A tryptophan, neighboured in sequence by an arginine and a pair of serines, is the most distinctive residue of the site considered here, which also takes in a helix near the N-terminus. The target was a GIY-YIG domain-containing protein from Pseudomonas, possibly a single domain of it, and the binder was a helical miniprotein of 73 residues. All structures and binding outcomes were computed, and none was measured experimentally.

Target sequence: MSIQQSLRDYEIALCAAARRVVAEGQKWASDVPQDAGVYVLWKDASPVYVGETSSLRSRMRDLTRVENHTFARITCEQFSIALADKVGLLGVLSKTYTLSFILVPFGRKEVEEFLILRWRSSLFNKPTTRLMKGTQYSWVSAIVSSPEASLI

Starting binder: MSADQRRFELIRKFAKESYSEEVKHKVFDLLDKVADKLPPEKADQIFDLLEKNIDKLSVDSVDKLFEIADKLS

The predicted pose of the binder on its target:
């Protein structure tokens, strides 16, 4: 199995994974494992943010804290919520976004980079190094653009 | 609803189907192409066919949809 096949399989798994309402109650992430993985924030059907982490549960707790997570700060800015207004932030997060994740013990940065490139028009994530990542993942563009041969 | 939103709704539905990974990869690639390259009304025609036939696809039928998408682009 090629690296490209593995990345595409992770994409399928993330898209199929159960989605939970962000910050729905204080214990919304209590059953999230402490393992390494990749997570996606969704608005309706569309992905809006991709992240990787060495600890999914710890990172999910960070989502509700402006000091700990960029997405929390983005949310405050987009919805005109004062940075100290935690109740307002939790209300907007739980009303607006869902989250899914998968376990990725190895290669989670590569999975994240692949998804950012593939979904970039929909995401708040900033591209980190377009030329380097574009070169590294040029096969993604070629696969999407090329007609696949029918084999039966 | 925008072509991009519709693309991601269909991606989720197909990710949950019992298709082989090969068929799913092709469908994801087709949806990406359709959302990116086709004008909205033509994209909706392909999206409608995919949604109507969500449980009846094969490698061959997805390849035919690629051909149709190329002709419409």
């Amino acid at each position: 199995m090629s690296i490209q096949q593995s990345l595409r399989d992770y994409e399928i798994a993330l898209c199929a994974a159960a989605r939970r309402v962000v910050a729905e109650g204080q214990k919304w992430a209590s059953d999230v494992p402490q393992d390494a993985g990749v997570y996606v924030l969704w608005k309706d059907a569309s992905p809006v943010y991709v992240g990787e982490t060495s600890s999914l549960r710890s990172r999910m707790r960070d989502l509700t804290r402006v000091e700990n997570h960029t997405f929390a700060r983005i949310t405050c800015e987009q919805f005109s919520i004062a940075l100290a207004d935690k109740v307002g932030l939790l209300g907007v997060l739980s009303k607006t976004y869902t989250l899914s994740f998968i376990l990725v013990p190895f290669g989670r940065k590569e999975v994240e980079e692949f998804l950012i490139l593939r979904w970039r028009s929909s995401l708040f994530n900033k591209p980190t190094t377009r030329l380097m990542k574009g070169t590294q993942y040029s096969w993604v563009s070629a696969i999407v653009s090329s007609p696949e041969a029918s084999l039966i | 609803m925008s072509a991009d939103q519709r693309r991601f709704e269909l991606i989720r539905k197909f990710a949950k189907e019992s298709y082989s990974e090969e068929v799913k990869h092709k469908v994801f690639d087709l949806l990406d192409k359709v959302a990116d390259k086709l004008p909205p009304e033509k994209a909706d025609q392909i999206f409608d066919l995919l949604e109507k036939n969500i449980d009846k696809l094969s490698v061959d039928s997805v390849d035919k949809l690629f051909e149709i998408a190329d002709k419409l682009s």

Each variant was compared with the parent, the best design up to that point. Swaps always refer to the binder.

The first variant was Gln5→Ala/Phe66→Ser. Gln5, in helix 1, grazed target Ala45 and Ser46, while Phe66, in helix 4, had no stable target contact. Versus the parent, it was predicted to bind worse. Ala5 kept the same marginal contacts, and binder Asp4 gained a hydrogen bond to target Ser121, but binder Phe8 left target Ala45. Losing a large hydrophobic side chain may have loosened the binder's fold, though the swaps were not separated.

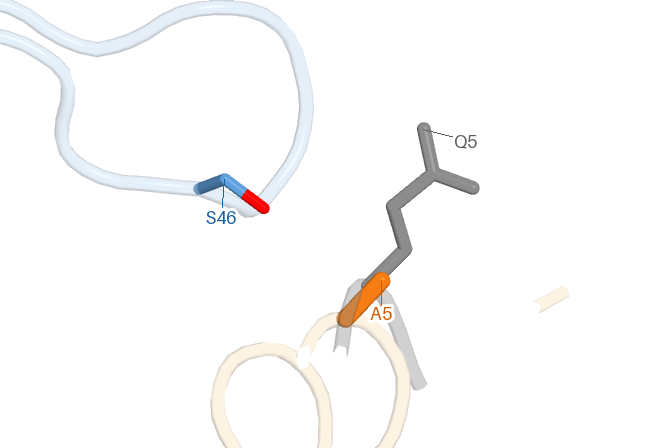
Gln5→Ala beside target Ser46, with the old side chain gray, the new one orange and target residues blue. The close-ups each come from a single predicted structure, whose polar contacts are dashed; the text counts only contacts that most of the models share.

Asp60→Glu lengthened an acidic residue in helix 4 that had no steady contact. Under this swap, the modelled interface became neither stronger nor weaker. Glu60 also stayed clear of the target.

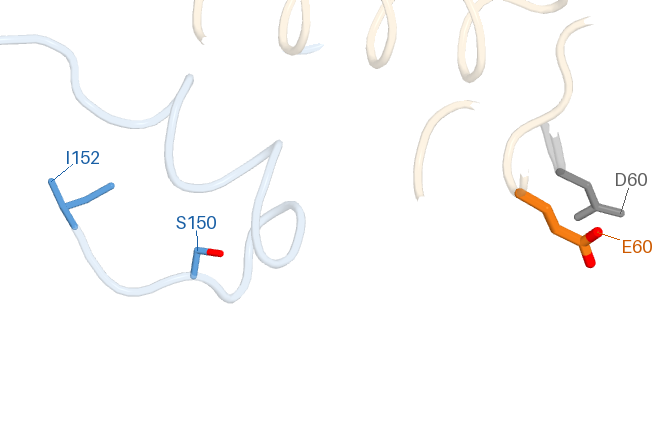
Asp60→Glu with target Ser150 and Ile152.

In Arg7→Met/Glu9→Ala, both in helix 1, the arginine had brushed target Arg118 and Trp119 and the glutamate had rested on target Ala45. Given these swaps, the binder was expected to bind worse. Met7 made no lasting contact, Ala9 scarcely reached target Ala45, and the pose shifted, suggesting that one or both original residues had helped seat the helix.

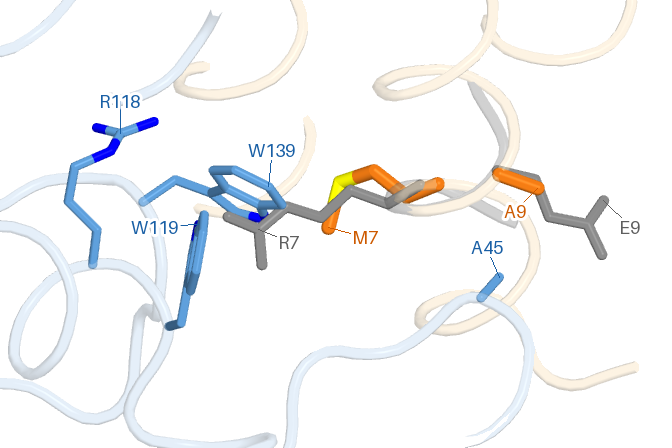
Arg7→Met/Glu9→Ala with target Ala45, Arg118, Trp119 and Trp139.

Asp4→Glu/Arg12→Lys preserved both charges. Asp4 had lightly touched target Ser121 and Ser122, and Arg12 had lain against target Arg19 despite their like charge. The pair appeared detrimental to predicted binding. Glu4 hydrogen-bonded to target Ser121 and Lys12 still lay against target Arg19, so the contacts offered no clear explanation.

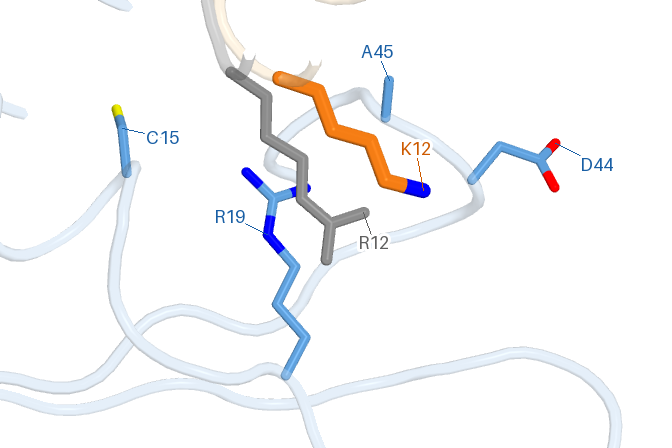
Arg12→Lys with target Cys15, Arg19, Asp44 and Ala45.

Glu21→Tyr/Lys24→Val altered helix 2, where Glu21 sat near the similarly charged target Asp9 and Lys24 leaned on target Ile12. Versus the parent, the variant was predicted to bind far worse. It could not be placed reliably on the target. Tyrosine's bulk or valine's short reach and poor helix propensity might have been responsible.

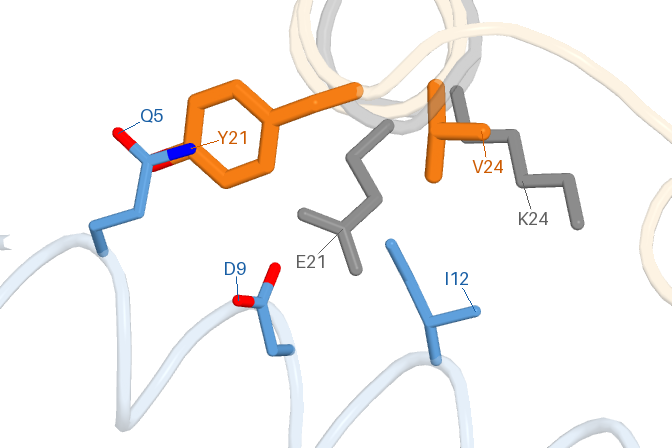
Glu21→Tyr/Lys24→Val laid onto the parent's pose, with target Gln5, Asp9 and Ile12.

Lys16→Arg/Glu21→Ser changed a helix 1 lysine resting on target Ala16, along with the same glutamate near target Asp9. Under these swaps, the computed interface became stronger, and the variant became the parent. Arg16 kept the packing and added a hydrogen bond to the backbone of target Ala16, while the neutral Ser21 only skimmed target Asp9. The new bond, relief of repulsion, or both could have accounted for the gain.

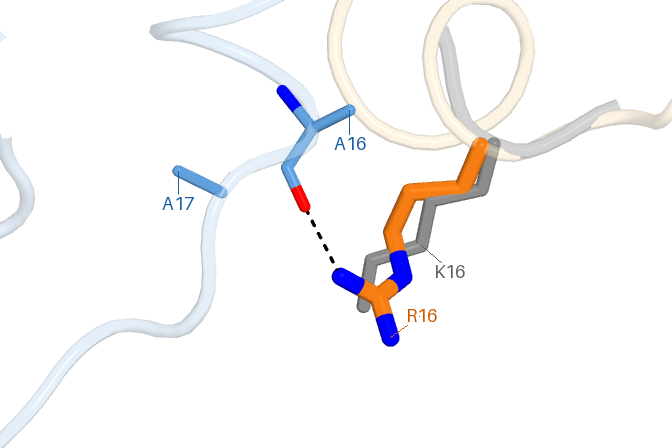
Lys16→Arg with target Ala16 and Ala17.

Asp4→Asn neutralized a residue that, in this parent, hydrogen-bonded to target Ser121. With it, the binder was expected to bind about as before. Asn4 bonded to target Ser122 instead, implying that these serines did not require a charged partner.

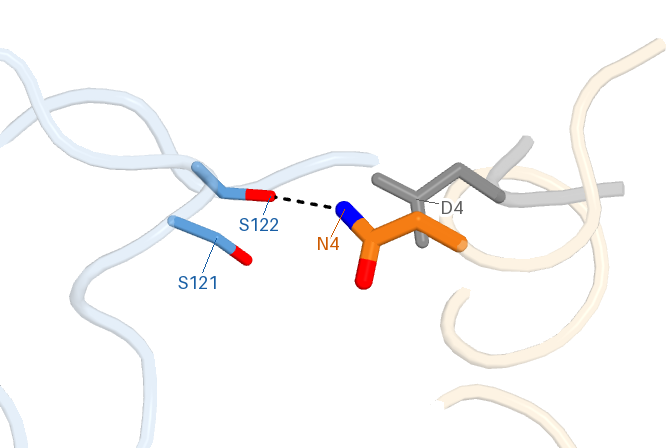
Asp4→Asn with target Ser121 and Ser122, the old binder laid onto the new pose.

Lys24→Asn shortened the side chain lying on target Ile12. The swap appeared unfavorable for predicted binding. Asn24 still touched that isoleucine, but lysine's long aliphatic stem probably covered it better and suited the helix more.

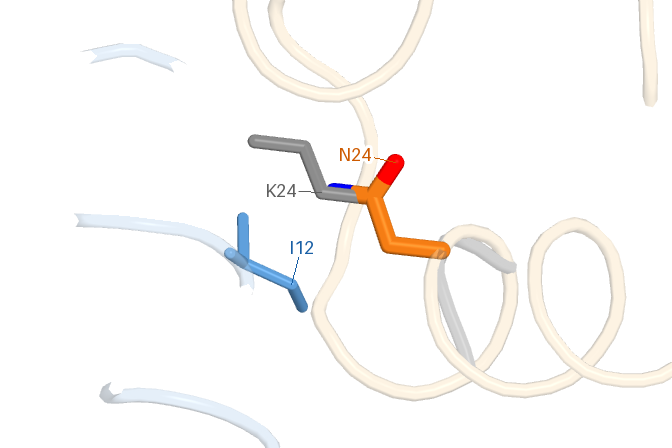
Lys24→Asn with target Ile12, the old binder laid onto the new pose.

Gln5→Ala/Asp44→Asn combined the earlier trimming beside target Ala45 and Ser46 with a change in helix 3, where Asp44 had no steady contact. Versus the parent, the variant was predicted to bind better, and it was carried forward. Ala5 remained marginal and Asn44 stayed off the target, leaving the gain unexplained. Since Ala5 had now featured in both a loss and a gain, its own contribution was uncertain.

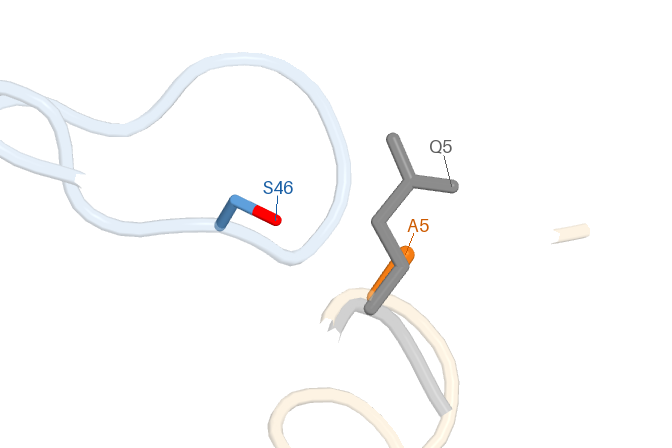
Gln5→Ala with target Ser46.

Ala15→Val/His25→Glu involved both contacting helices. Ala15 had nestled against target Ile12, Cys15 and Ala16, while His25 packed against target Gln5 and Arg8 and hydrogen-bonded to target Asp9. Under these swaps, the modelled interface became much weaker, and no dependable pose emerged. Valine may have crowded a tight space, or glutamate may have repelled the aspartate.

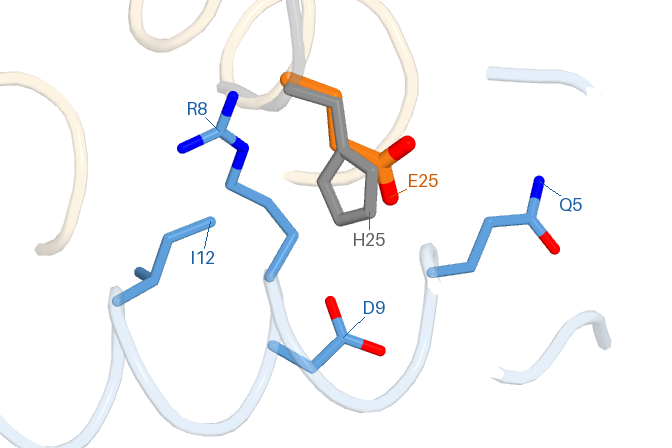
His25→Glu laid onto the parent's pose, with target Gln5, Arg8, Asp9 and Ile12.

Ser58→Asn replaced a loop residue with no regular target contact. Given this swap, the binder was expected to bind much the same. Asn58 likewise remained outside the interface.

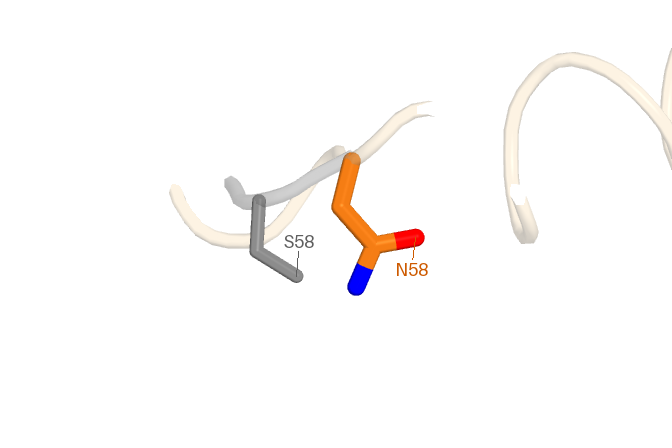
Ser58→Asn, with no target residue close enough to draw.

Phe28→Asn removed a helix 2 ring that lay across target Arg8, Glu11 and Ile12. It appeared detrimental to predicted binding. Asn28 hydrogen-bonded to target Glu11, but the pose moved, with binder Ala15 leaving target Ile12 and binder Phe8 leaving target Ala45 and Ser46. New contacts, including a salt bridge from binder Asp29 to target Arg118, seemingly could not replace the aromatic packing.

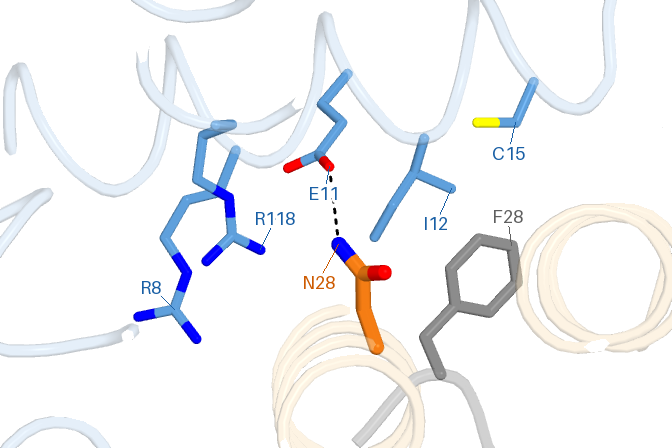
Phe28→Asn with target Arg8, Glu11, Ile12, Cys15 and Arg118.

Ile11→Lys put a charge in helix 1 where isoleucine had packed against target Cys15. Versus the parent, this variant was predicted to bind better and took its place. Lys11 kept that packing and formed a salt bridge with target Glu11, which plausibly outweighed its proximity to target Arg118. Binder Arg12 also gained a hydrogen bond to the backbone of target Cys15, as did binder Asp4 to the target's Ser121, while helix 1 gave up packing on target Ala45 and Ser46.

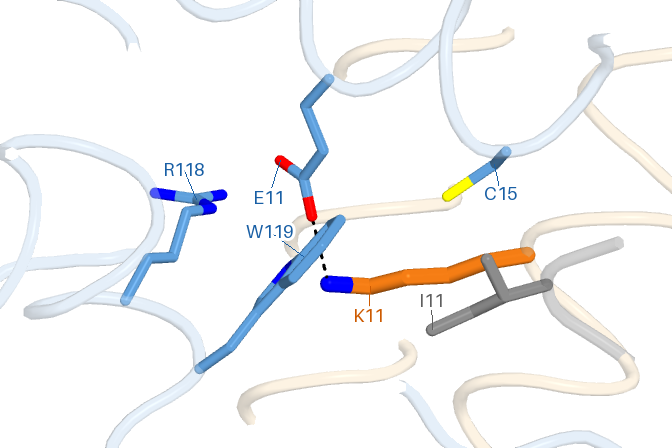
Ile11→Lys with target Glu11, Cys15, Arg118 and Trp119.

Lys33→Tyr changed a helix 2 residue that just reached target Glu148. Under this swap, the computed interface was essentially unchanged in strength. Tyr33 made no steady contact, and binder Arg12 lost its hydrogen bonds to the backbone of target Cys15 and Ala17, which suggested that those bonds were not decisive.

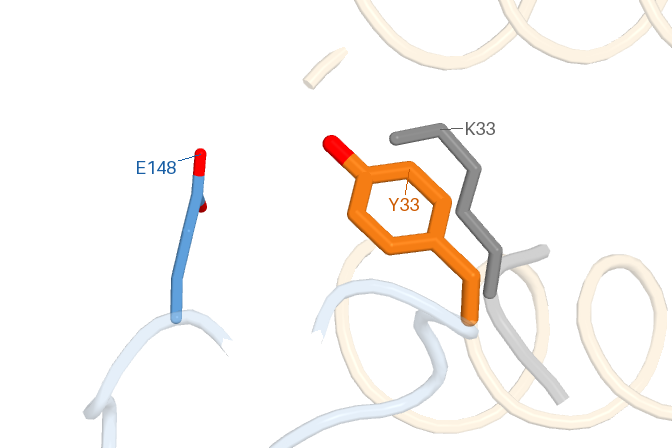
Lys33→Tyr with target Glu148.

Lys26→Ala truncated a helix 2 side chain resting on target Leu151. With it, the binder was expected to bind about equally well. Ala26 merely brushed target Arg8, so the leucine contact had probably contributed little.

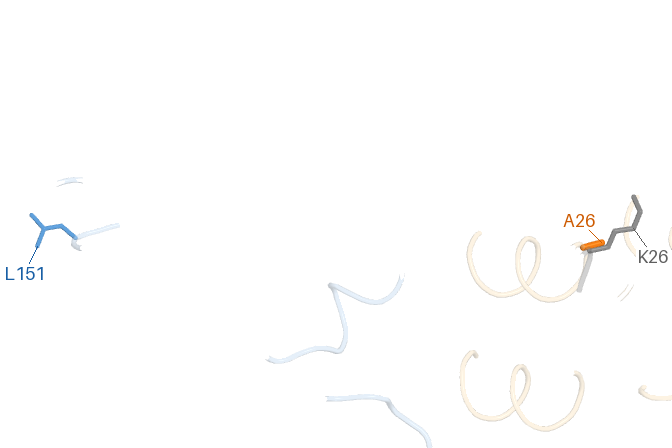
Lys26→Ala with target Leu151.

In Phe8→Val/Lys11→Leu, the phenylalanine had packed against target Pro47, Trp119 and Ser122, and the lysine had paired with target Glu11 while touching target Cys15. The combination appeared severely detrimental to predicted binding. The pose shifted, with Val8 meeting target Trp42 and Trp119 and Leu11 touching target Glu11 without a salt bridge. Binder Arg12 lost its backbone bonds, and binder Ala15 left target Cys15. Removing ring and charge together probably unseated helix 1, though their separate shares were unknown.

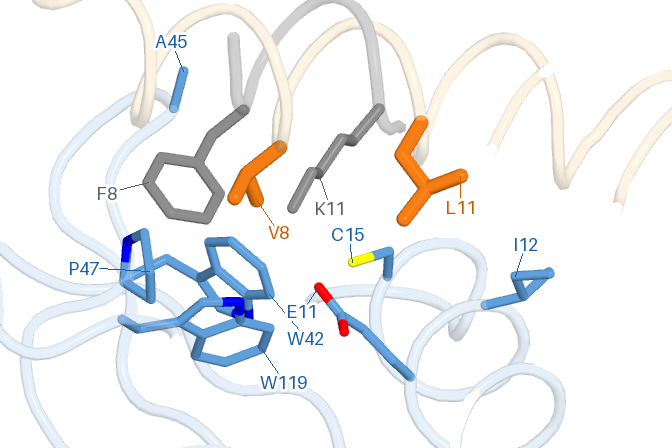
Phe8→Val/Lys11→Leu with target Glu11, Ile12, Cys15, Trp42, Ala45, Pro47 and Trp119.

The best design overall therefore carried Gln5→Ala/Ile11→Lys/Lys16→Arg/Glu21→Ser/Asp44→Asn. It was predicted to bind far better than the starting design, with a confidently modelled interface.

Final binder: MSADARRFELKRKFARESYSSEVKHKVFDLLDKVADKLPPEKANQIFDLLEKNIDKLSVDSVDKLFEIADKLS

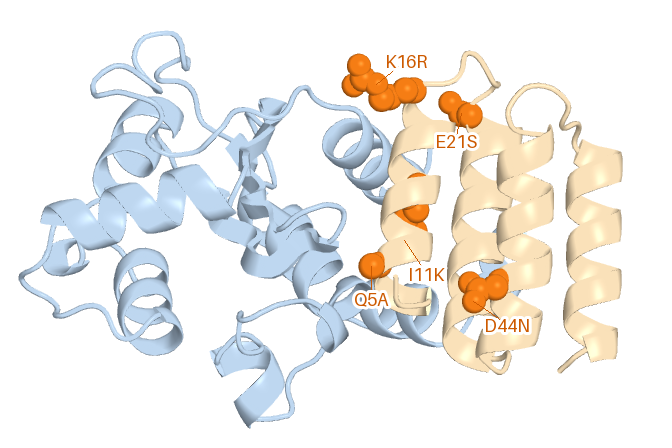
The final complex, with the target pale blue, the binder pale orange and side chains differing from the start as orange spheres.

Taken together, the predictions favored an interface carried by binder helices 1 and 2. Single swaps supported Lys11 pairing with target Glu11, an aromatic Phe28 over target Glu11, Ile12 and Cys15, and a long Lys24 against target Ile12. Paired swaps, less conclusively, favored Phe8 against target Trp119, a small Ala15, arginines at binder positions 12 and 16 near the backbone of target Cys15 to Ala17, and His25 with a small, neutral Ser21 by target Asp9. Binder Asp29 and Asp32 formed salt bridges with target Arg118, and Asp29 also with target Arg8, although neither was varied. Binder positions 4, 26, 33, 58 and 60 tolerated the single swaps tried. The predictions argued against shrinking the interface phenylalanines or Lys24 and, more tentatively, against crowding position 15, placing acids or bulk beside target Asp9, or stripping hydrophobic residues from the binder's own fold.